The starting design is a 65-residue minibinder with three helices: MSPALRRIYELLDPAFFALLPAASGEEDPEEREENGEPLSESERRFKAAMRAIVELMKAVRRAAQ

It sits against the endonuclease domain of the replication-associated protein (Rep) of Mungbean yellow mosaic virus: AINAKNYFLTYPRCPLTKEDVLEQLLALSTPVNKKFIRVCRELHEDGEPHLHVLLQFEGKLQTKNERFFDLVSPTRSTHYHPNIQAAKSASDVKSYMDKDGDVLDHGSF

Here is the predicted structure of the unmutated complex.
Amino acid sequence: AINAKNYFLTYPRCPLTKEDVLEQLLALSTPVNKKFIRVCRELHEDGEPHLHVLLQFEGKLQTKNERFFDLVSPTRSTHYHPNIQAAKSASDVKSYMDKDGDVLDHGSF
Amino acid sequence: MSPALRRIYELLDPAFFALLPAASGEEDPEEREENGEPLSESERRFKAAMRAIVELMKAVRRAAQ
């Protein structure tokens, strides 16, 4: 289980748009309010899209459900499971995401 | 991007991700700073290492343009 205010999520081979990802993450019911979300889309060397998310809560969130941040395709036929990490030094993670491609922000860091 | 620069970039990316996981039970240094608390020497070094990797990746990308 992770108990953290800041999460860094990596969705490999995920073709969802940044807007779809943000919308689904905002729709998640969380016991702690979401403060800031940055979604970054990048293409891998082989042309496969990857998505990174920095998700900051107003306080610490404990997660035991490894599927909690899963996303779904528009038809709900495909699920995208992320690698979930606590984002120690979130400002450096945010800076990392700036250099990797286009970003979509929500909220206030 | 030249093959050498691409190889360097590909080495830095996993190094960044190796630093990301906070040890269980340790506070995020940014939370400590928000509370007005001084960072420990270990926290300072960790944060400096993450920043250095990011800045180097930015420099490699700029050199490749």
């Amino acid at each position: 289980a992770i108990n953290a205010k800041n999460y860094f999520l990596t969705y490999p081979r995920c073709p969802l748009t940044k807007e779809d990802v943000l919308e689904q993450l905002l729709a998640l019911s969380t016991p702690v309010n979401k403060k800031f979300i940055r979604v970054c889309r990048e293409l891998h060397e082989d042309g496969e899209p990857h998505l990174h998310v920095l998700l900051q809560f107003e306080g610490k969130l404990q997660t035991k459900n490894e599927r909690f941040f899963d996303l779904v395709s528009p038809t709900r036929s495909t699920h995208y499971h992320p690698n979930i990490q606590a984002a120690k030094s979130a400002s450096d993670v945010k800076s990392y995401m700036d250099k990797d491609g286009d970003v979509l922000d929500h909220g206030s860091f | 991007m030249s093959p050498a620069l691409r190889r360097i970039y590909e080495l830095l990316d996993p190094a960044f991700f190796a630093l990301l996981p906070a040890a269980s039970g340790e506070e995020d240094p940014e939370e400590r700073e928000e509370n007005g608390e001084p960072l420990s020497e270990s926290e300072r070094r960790f944060k400096a290492a993450m920043r250095a990797i990011v800045e180097l990746m930015k420099a490699v990308r700029r050199a490749a343009q």

The binder's first helix lays Phe16, Phe17 and Leu20 across a largely nonpolar target patch around Phe8, Val93 and Tyr96. A loop and the second helix meet the target from Lys88 to Ser91, while the third helix follows a target helix from Asp92 to Lys99. All structures and binding outcomes here are computed, not measured. Each candidate is made from the template, meaning the best design so far.

Q: Binder Lys58, in the third helix, hydrogen-bonds to target Ser95 and rests against Lys99. Does Lys58His make the association less stable?

A: No, the predicted association is more stable, and this candidate becomes the template. Histidine keeps those contacts and also reaches the target's Asp98 and the backbone of Ser95. Removing a positive charge beside target Lys99 may help.

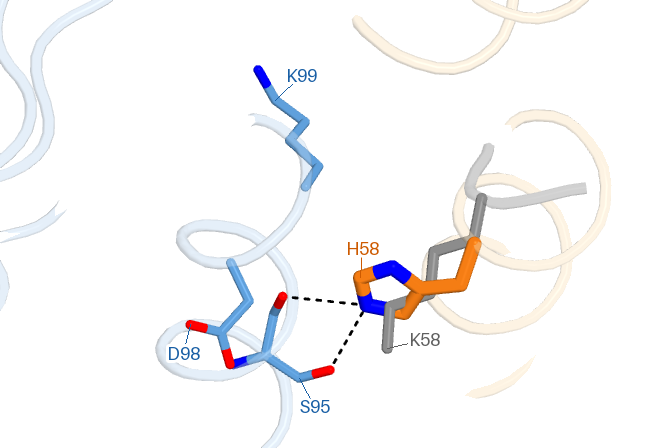
Lys58His near target Ser95, Asp98 and Lys99, with the old side chain gray, the new one orange and target residues blue. Only one of the repeated predictions is pictured each time, with dashes for its possible hydrogen bonds; the discussion ignores those that don't recur across predictions.

Q: Binder Pro21, in the first helix, grazes target Gln85, and binder Arg51, in the third, grazes target Asp92. Do Pro21Tyr and Arg51Asn undermine what the template does well?

A: No, they build slightly on its predicted binding, and both are kept. Tyrosine makes little contact, while asparagine hydrogen-bonds to target Asp92. That bonding could help, as could removing a helical proline, but the effects cannot be separated.

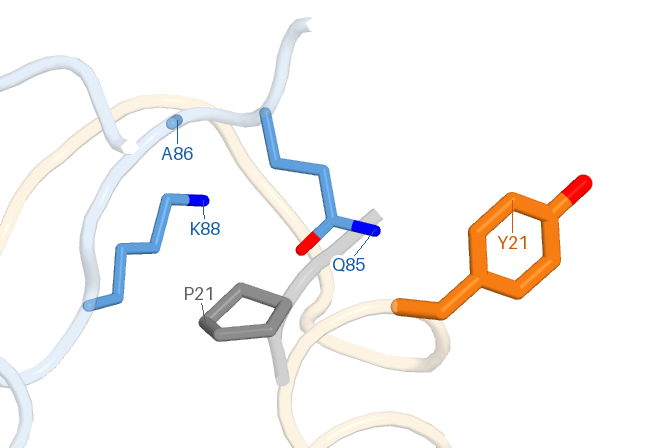
Pro21Tyr near target Gln85, Ala86 and Lys88.

Q: Binder Glu30, in the second helix, hydrogen-bonds to target Ser89, Ser91 and the backbone of Ala90 and Ser91. Is Glu30Met enhancing, neutral or detrimental?

A: Detrimental to predicted affinity, so glutamate stays. Methionine touches target Ala90 and Phe109 but makes none of those bonds. The carboxylate probably caps the exposed backbone NH groups at the start of the target helix.

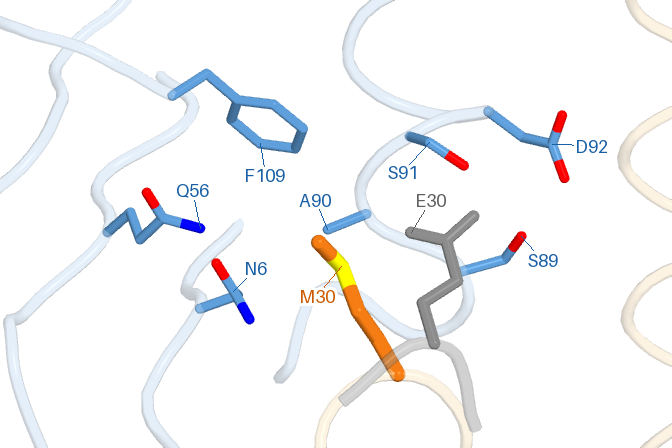
Glu30Met near target Ser89, Ala90, Ser91 and Phe109.

Q: Binder Arg61, in the third helix, forms a salt bridge with target Asp100 and bonds to the backbone of Asp98 and Lys99. Arg61Val: good idea or bad idea for binding?

A: Good idea: predicted affinity rises, and valine joins the template. It only brushes target Lys99 and Asp100, while the backbone of binder Glu26 gains a hydrogen bond to target Lys88. The local contacts do not explain the improvement.

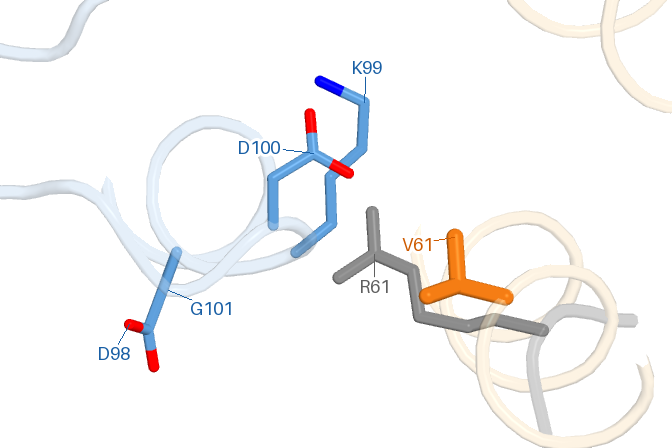
Arg61Val near target Asp98, Lys99 and Asp100.

Q: Binder His58 bonds to both the side chain and backbone of target Ser95 and leans on Lys99. Weaker or stronger: the binder with His58Lys?

A: Weaker in the prediction, so histidine remains. Lysine retains only the bond to the target Ser95 side chain, suggesting that the ring fits better in this template.

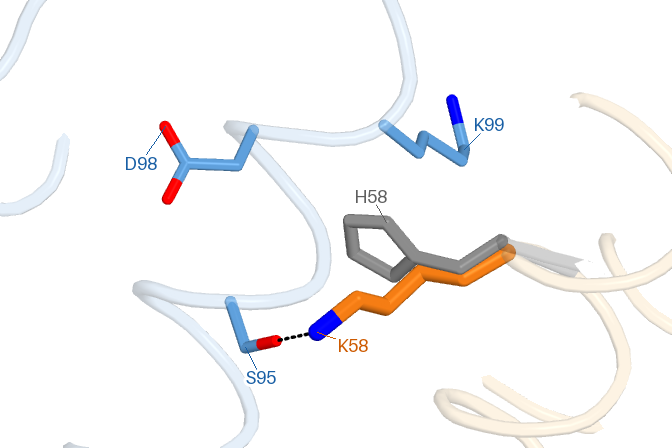
His58Lys near target Ser95, Asp98 and Lys99.

Q: Binder Ala23, late in the first helix, hydrogen-bonds through its backbone to target Lys88. Does Ala23Gly make the association less stable?

A: No, the modelled association is slightly more stable, and glycine is carried forward. It hardly meets target Lys88, but binder Asp28 gains a bond to the backbone of target Ser89. Added flexibility may let the neighboring loop settle.

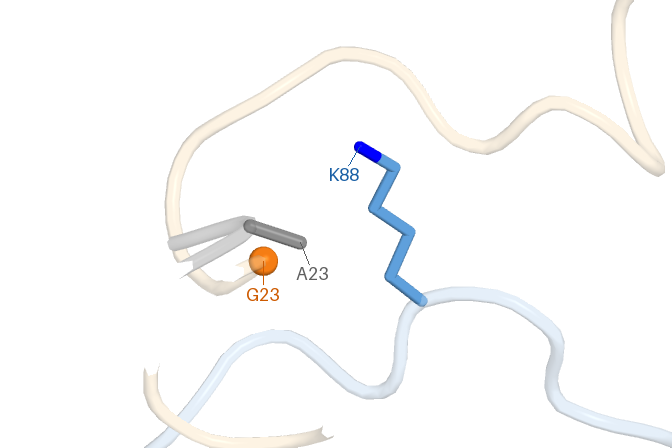
Ala23Gly near target Lys88.

Q: With Gly23 in place, binder His58 still contacts target Ser95 and Lys99. Does His58Lys undermine this template?

A: No, predicted binding keeps pace, though the template is unchanged. Lysine again loses the bond to the target Ser95 backbone but now stays against Lys99. Histidine's advantage seems to depend on the surrounding design.

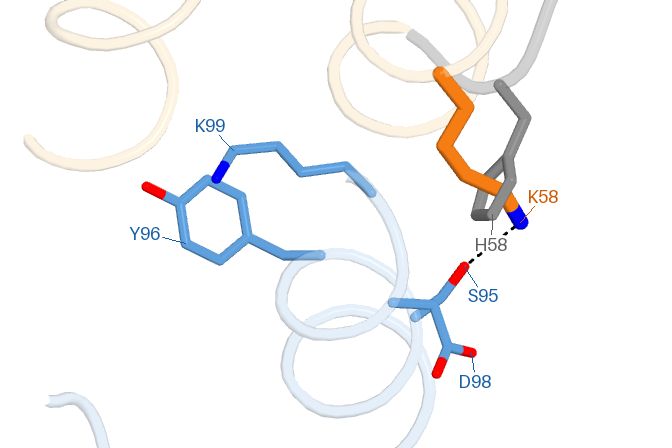
His58Lys near target Ser95, Tyr96, Asp98 and Lys99.

Q: Binder Phe46, in the third helix, lies against target Lys88. Is Phe46Leu enhancing, neutral or detrimental?

A: Detrimental to computed affinity, and the replacement is dropped. Leucine makes no lasting target contact, and binder Met50 loses touch with target Asp92. The broad ring probably reaches the lysine's hydrocarbon stem where leucine cannot.

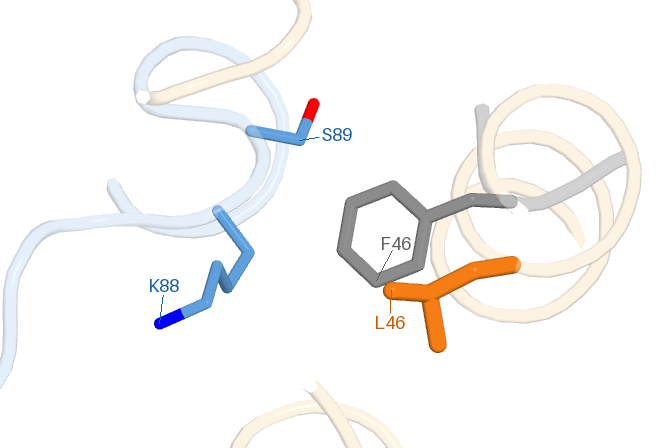
Phe46Leu near target Lys88 and Ser89.

Q: Binder Met57, in the third helix, nestles against target Tyr96 and Lys99. Met57Lys: good idea or bad idea?

A: Bad idea; predicted binding drops, so methionine stays. Lysine keeps both contacts and adds a bond to the target Tyr96 backbone, but binder Asn51 and His58 lose hydrogen bonding. A positive charge beside target Lys99 may cost more than the new bond returns.

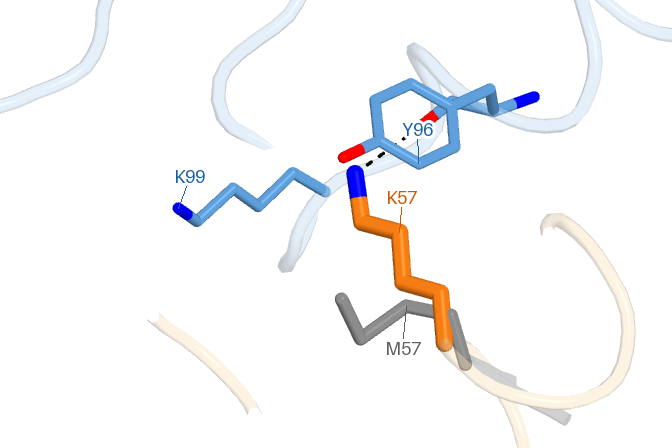
Met57Lys near target Tyr96 and Lys99.

Q: Binder Met50, also in the third helix, rests on target Ser89 and Asp92. Weaker or stronger with Met50Arg?

A: Far weaker, as modelled, and the candidate is discarded. Arginine forms a salt bridge with target Asp92, but binder Phe16, Phe17 and Leu20 lose contact with target Val93, His52 and Phe8, respectively. Accommodating the large charged group probably disturbs the nonpolar core of the interface.

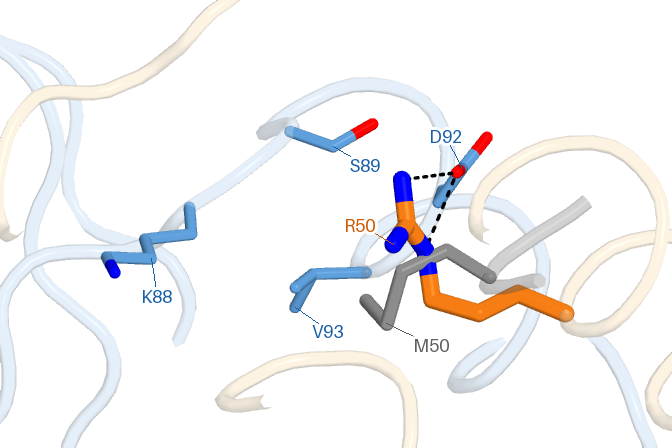
Met50Arg near target Lys88, Ser89, Asp92 and Val93.

Q: Binder Asp13 hydrogen-bonds to target Tyr96, binder Leu20 touches target Phe8 and Val93, and binder Phe46 meets target Lys88. Do Asp13Thr, Leu20Ala and Phe46Gln together make the association less stable?

A: Yes, predicted stability falls, and none is kept. Threonine and glutamine scarcely reach the target. Alanine keeps target Phe8 and bonds through its backbone to Lys88, but loses Val93. Thinner packing is a plausible cause, though no single replacement can be blamed.

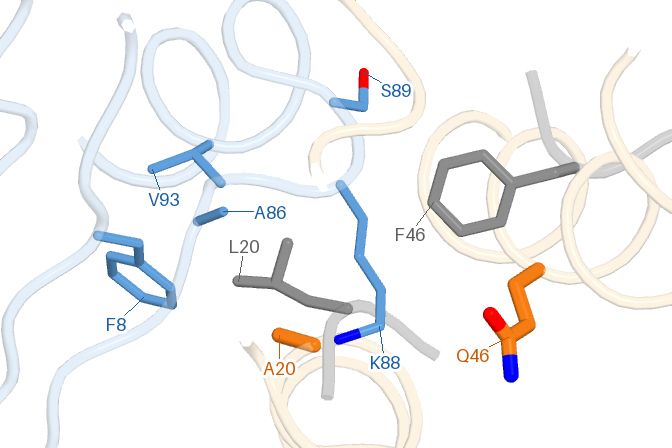
Leu20Ala and Phe46Gln near target Phe8, Lys88 and Val93.

Q: Binder Asp28, in the loop after the first helix, bonds to the backbone of target Ser89. Does Asp28Glu undermine the template?

A: Yes, it undermines predicted binding, so aspartate remains. Glutamate bonds to target Asn6 instead. Its extra length seems to carry the same charge to a less useful spot.

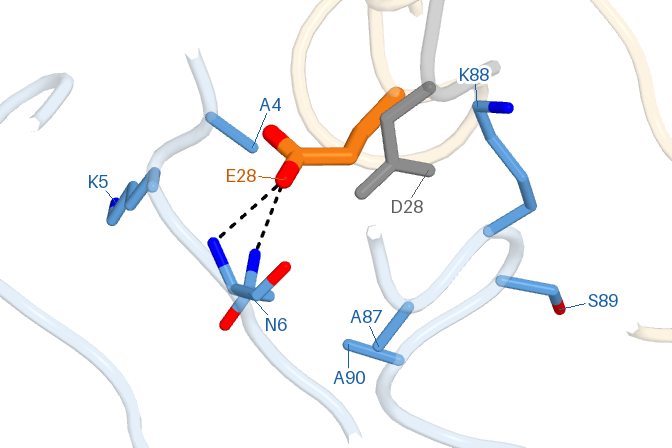
Asp28Glu near target Asn6, Lys88 and Ser89.

Q: Binder Tyr21 now leans on target Gln85, binder Arg32 in the second helix has no regular target partner, and binder Asn51 bonds to target Asp92. Are Tyr21Ser, Arg32Val and Asn51Asp together enhancing, neutral or detrimental?

A: Enhancing for predicted affinity, and all three enter the template. Serine hydrogen-bonds to target Gln85, valine stays off the interface, and aspartate sits near the like-charged target Asp92. Binder Leu12 gains contact with target Tyr96 and Lys99, while binder His58 loses its bonds to target Ser95. A better-seated first helix may outweigh the costs, but the credit cannot be divided.

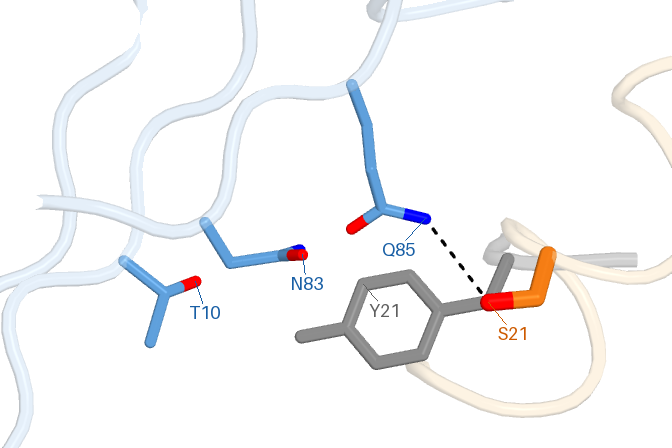
Tyr21Ser near target Thr10, Asn83 and Gln85.

Q: Binder Phe16, in the first helix, sits among target Phe8, Val93 and Tyr96. Phe16Leu: good idea or bad idea?

A: Bad idea; predicted binding drops sharply, and phenylalanine stays. The candidate cannot be placed reliably on the target, so its contacts are unknown. Leucine is probably too small, and the wrong shape, to fill this aromatic-lined site.

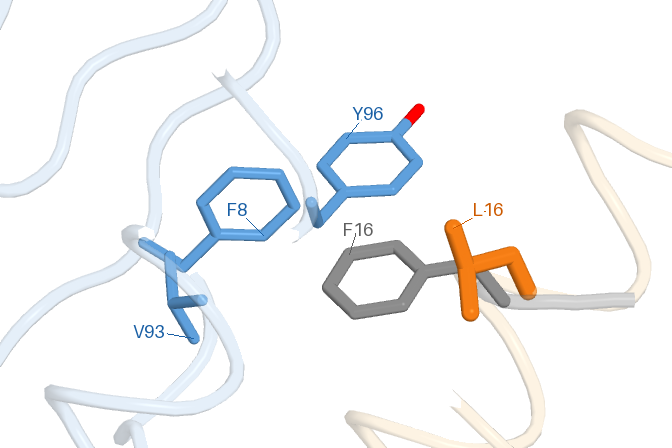
Phe16Leu near target Phe8, Val93 and Tyr96.

Q: Binder Ser24, at the end of the first helix, just skims target Lys88. Weaker or stronger with Ser24Gln?

A: Stronger in the prediction, and glutamine is adopted. It lies along target Gln85 and Ala86 and bonds to the Ala86 backbone, while its own backbone bonds to target Lys88. The longer side chain apparently reaches a target strand that serine cannot.

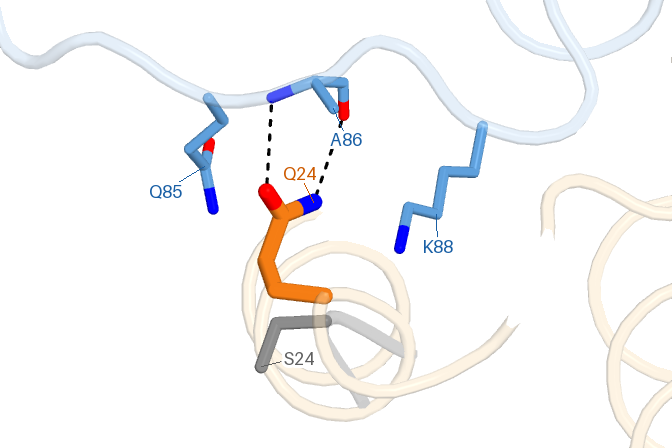
Ser24Gln near target Gln85, Ala86 and Lys88.

Q: Binder Glu10 lies near target Glu45, binder Glu30 bonds to target Ser89 through Ser91, and binder Met57 touches target Tyr96 and Lys99. Do Glu10Asp, Glu30Asp and Met57Leu make the association less stable?

A: Yes, slightly less stable as computed, so the template stands. Binder Asp10 still faces a like charge, Asp30 loses the bond to target Ser89, and binder Leu57 misses target Lys99. Binder Leu12 also loses its contacts. Shorter reach may be responsible, though the replacements are not tested separately.

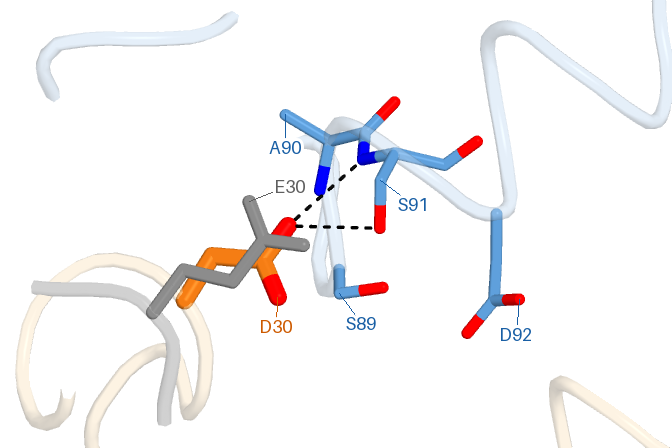
Glu30Asp near target Ser89, Ala90, Ser91 and Asp92.

The best design overall is the candidate that introduces Ser24Gln. Relative to the start, it carries Pro21Ser, Ala23Gly, Ser24Gln, Arg32Val, Arg51Asp, Lys58His and Arg61Val. It is predicted to bind far better, with a confidently modelled interface: MSPALRRIYELLDPAFFALLSAGQGEEDPEEVEENGEPLSESERRFKAAMDAIVELMHAVVRAAQ

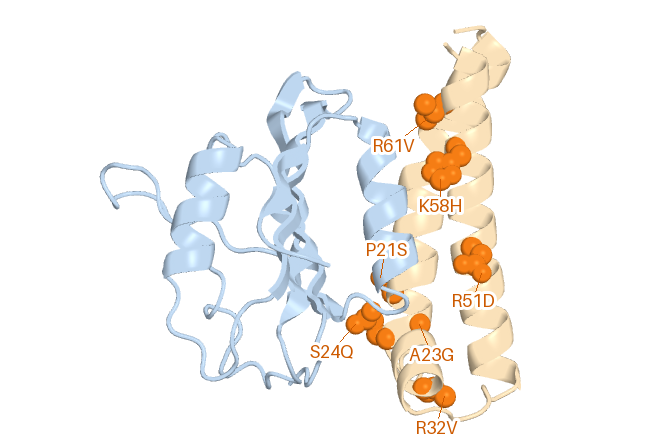
The whole final complex, with the target pale blue, the binder pale orange and side chains that differ from the start as orange spheres.

Against this target, the predictions favor a nonpolar core with well-placed hydrogen bonds around it. The binder's aromatic Phe16, flanked by Phe17 and Leu20, covers the target patch around Phe8, Val93 and Tyr96. The third helix does best with a ring at position 46 against target Lys88 and with methionines at binder positions 50 and 57. At the rim, the favored binder residues reach target backbone: Gln24 to Ala86, Asp28 to Ser89, and Glu30 to Ala90 and Ser91. Valine is preferred to arginine at binder position 61, while histidine's edge at 58 depends on context.

The predictions argue against shrinking the binder's rings at 16 and 46, putting positive charges at 50 or 57, lengthening Asp28, or making position 30 nonpolar. A new salt bridge or hydrogen bond appears to be a poor trade when it disturbs the core packing.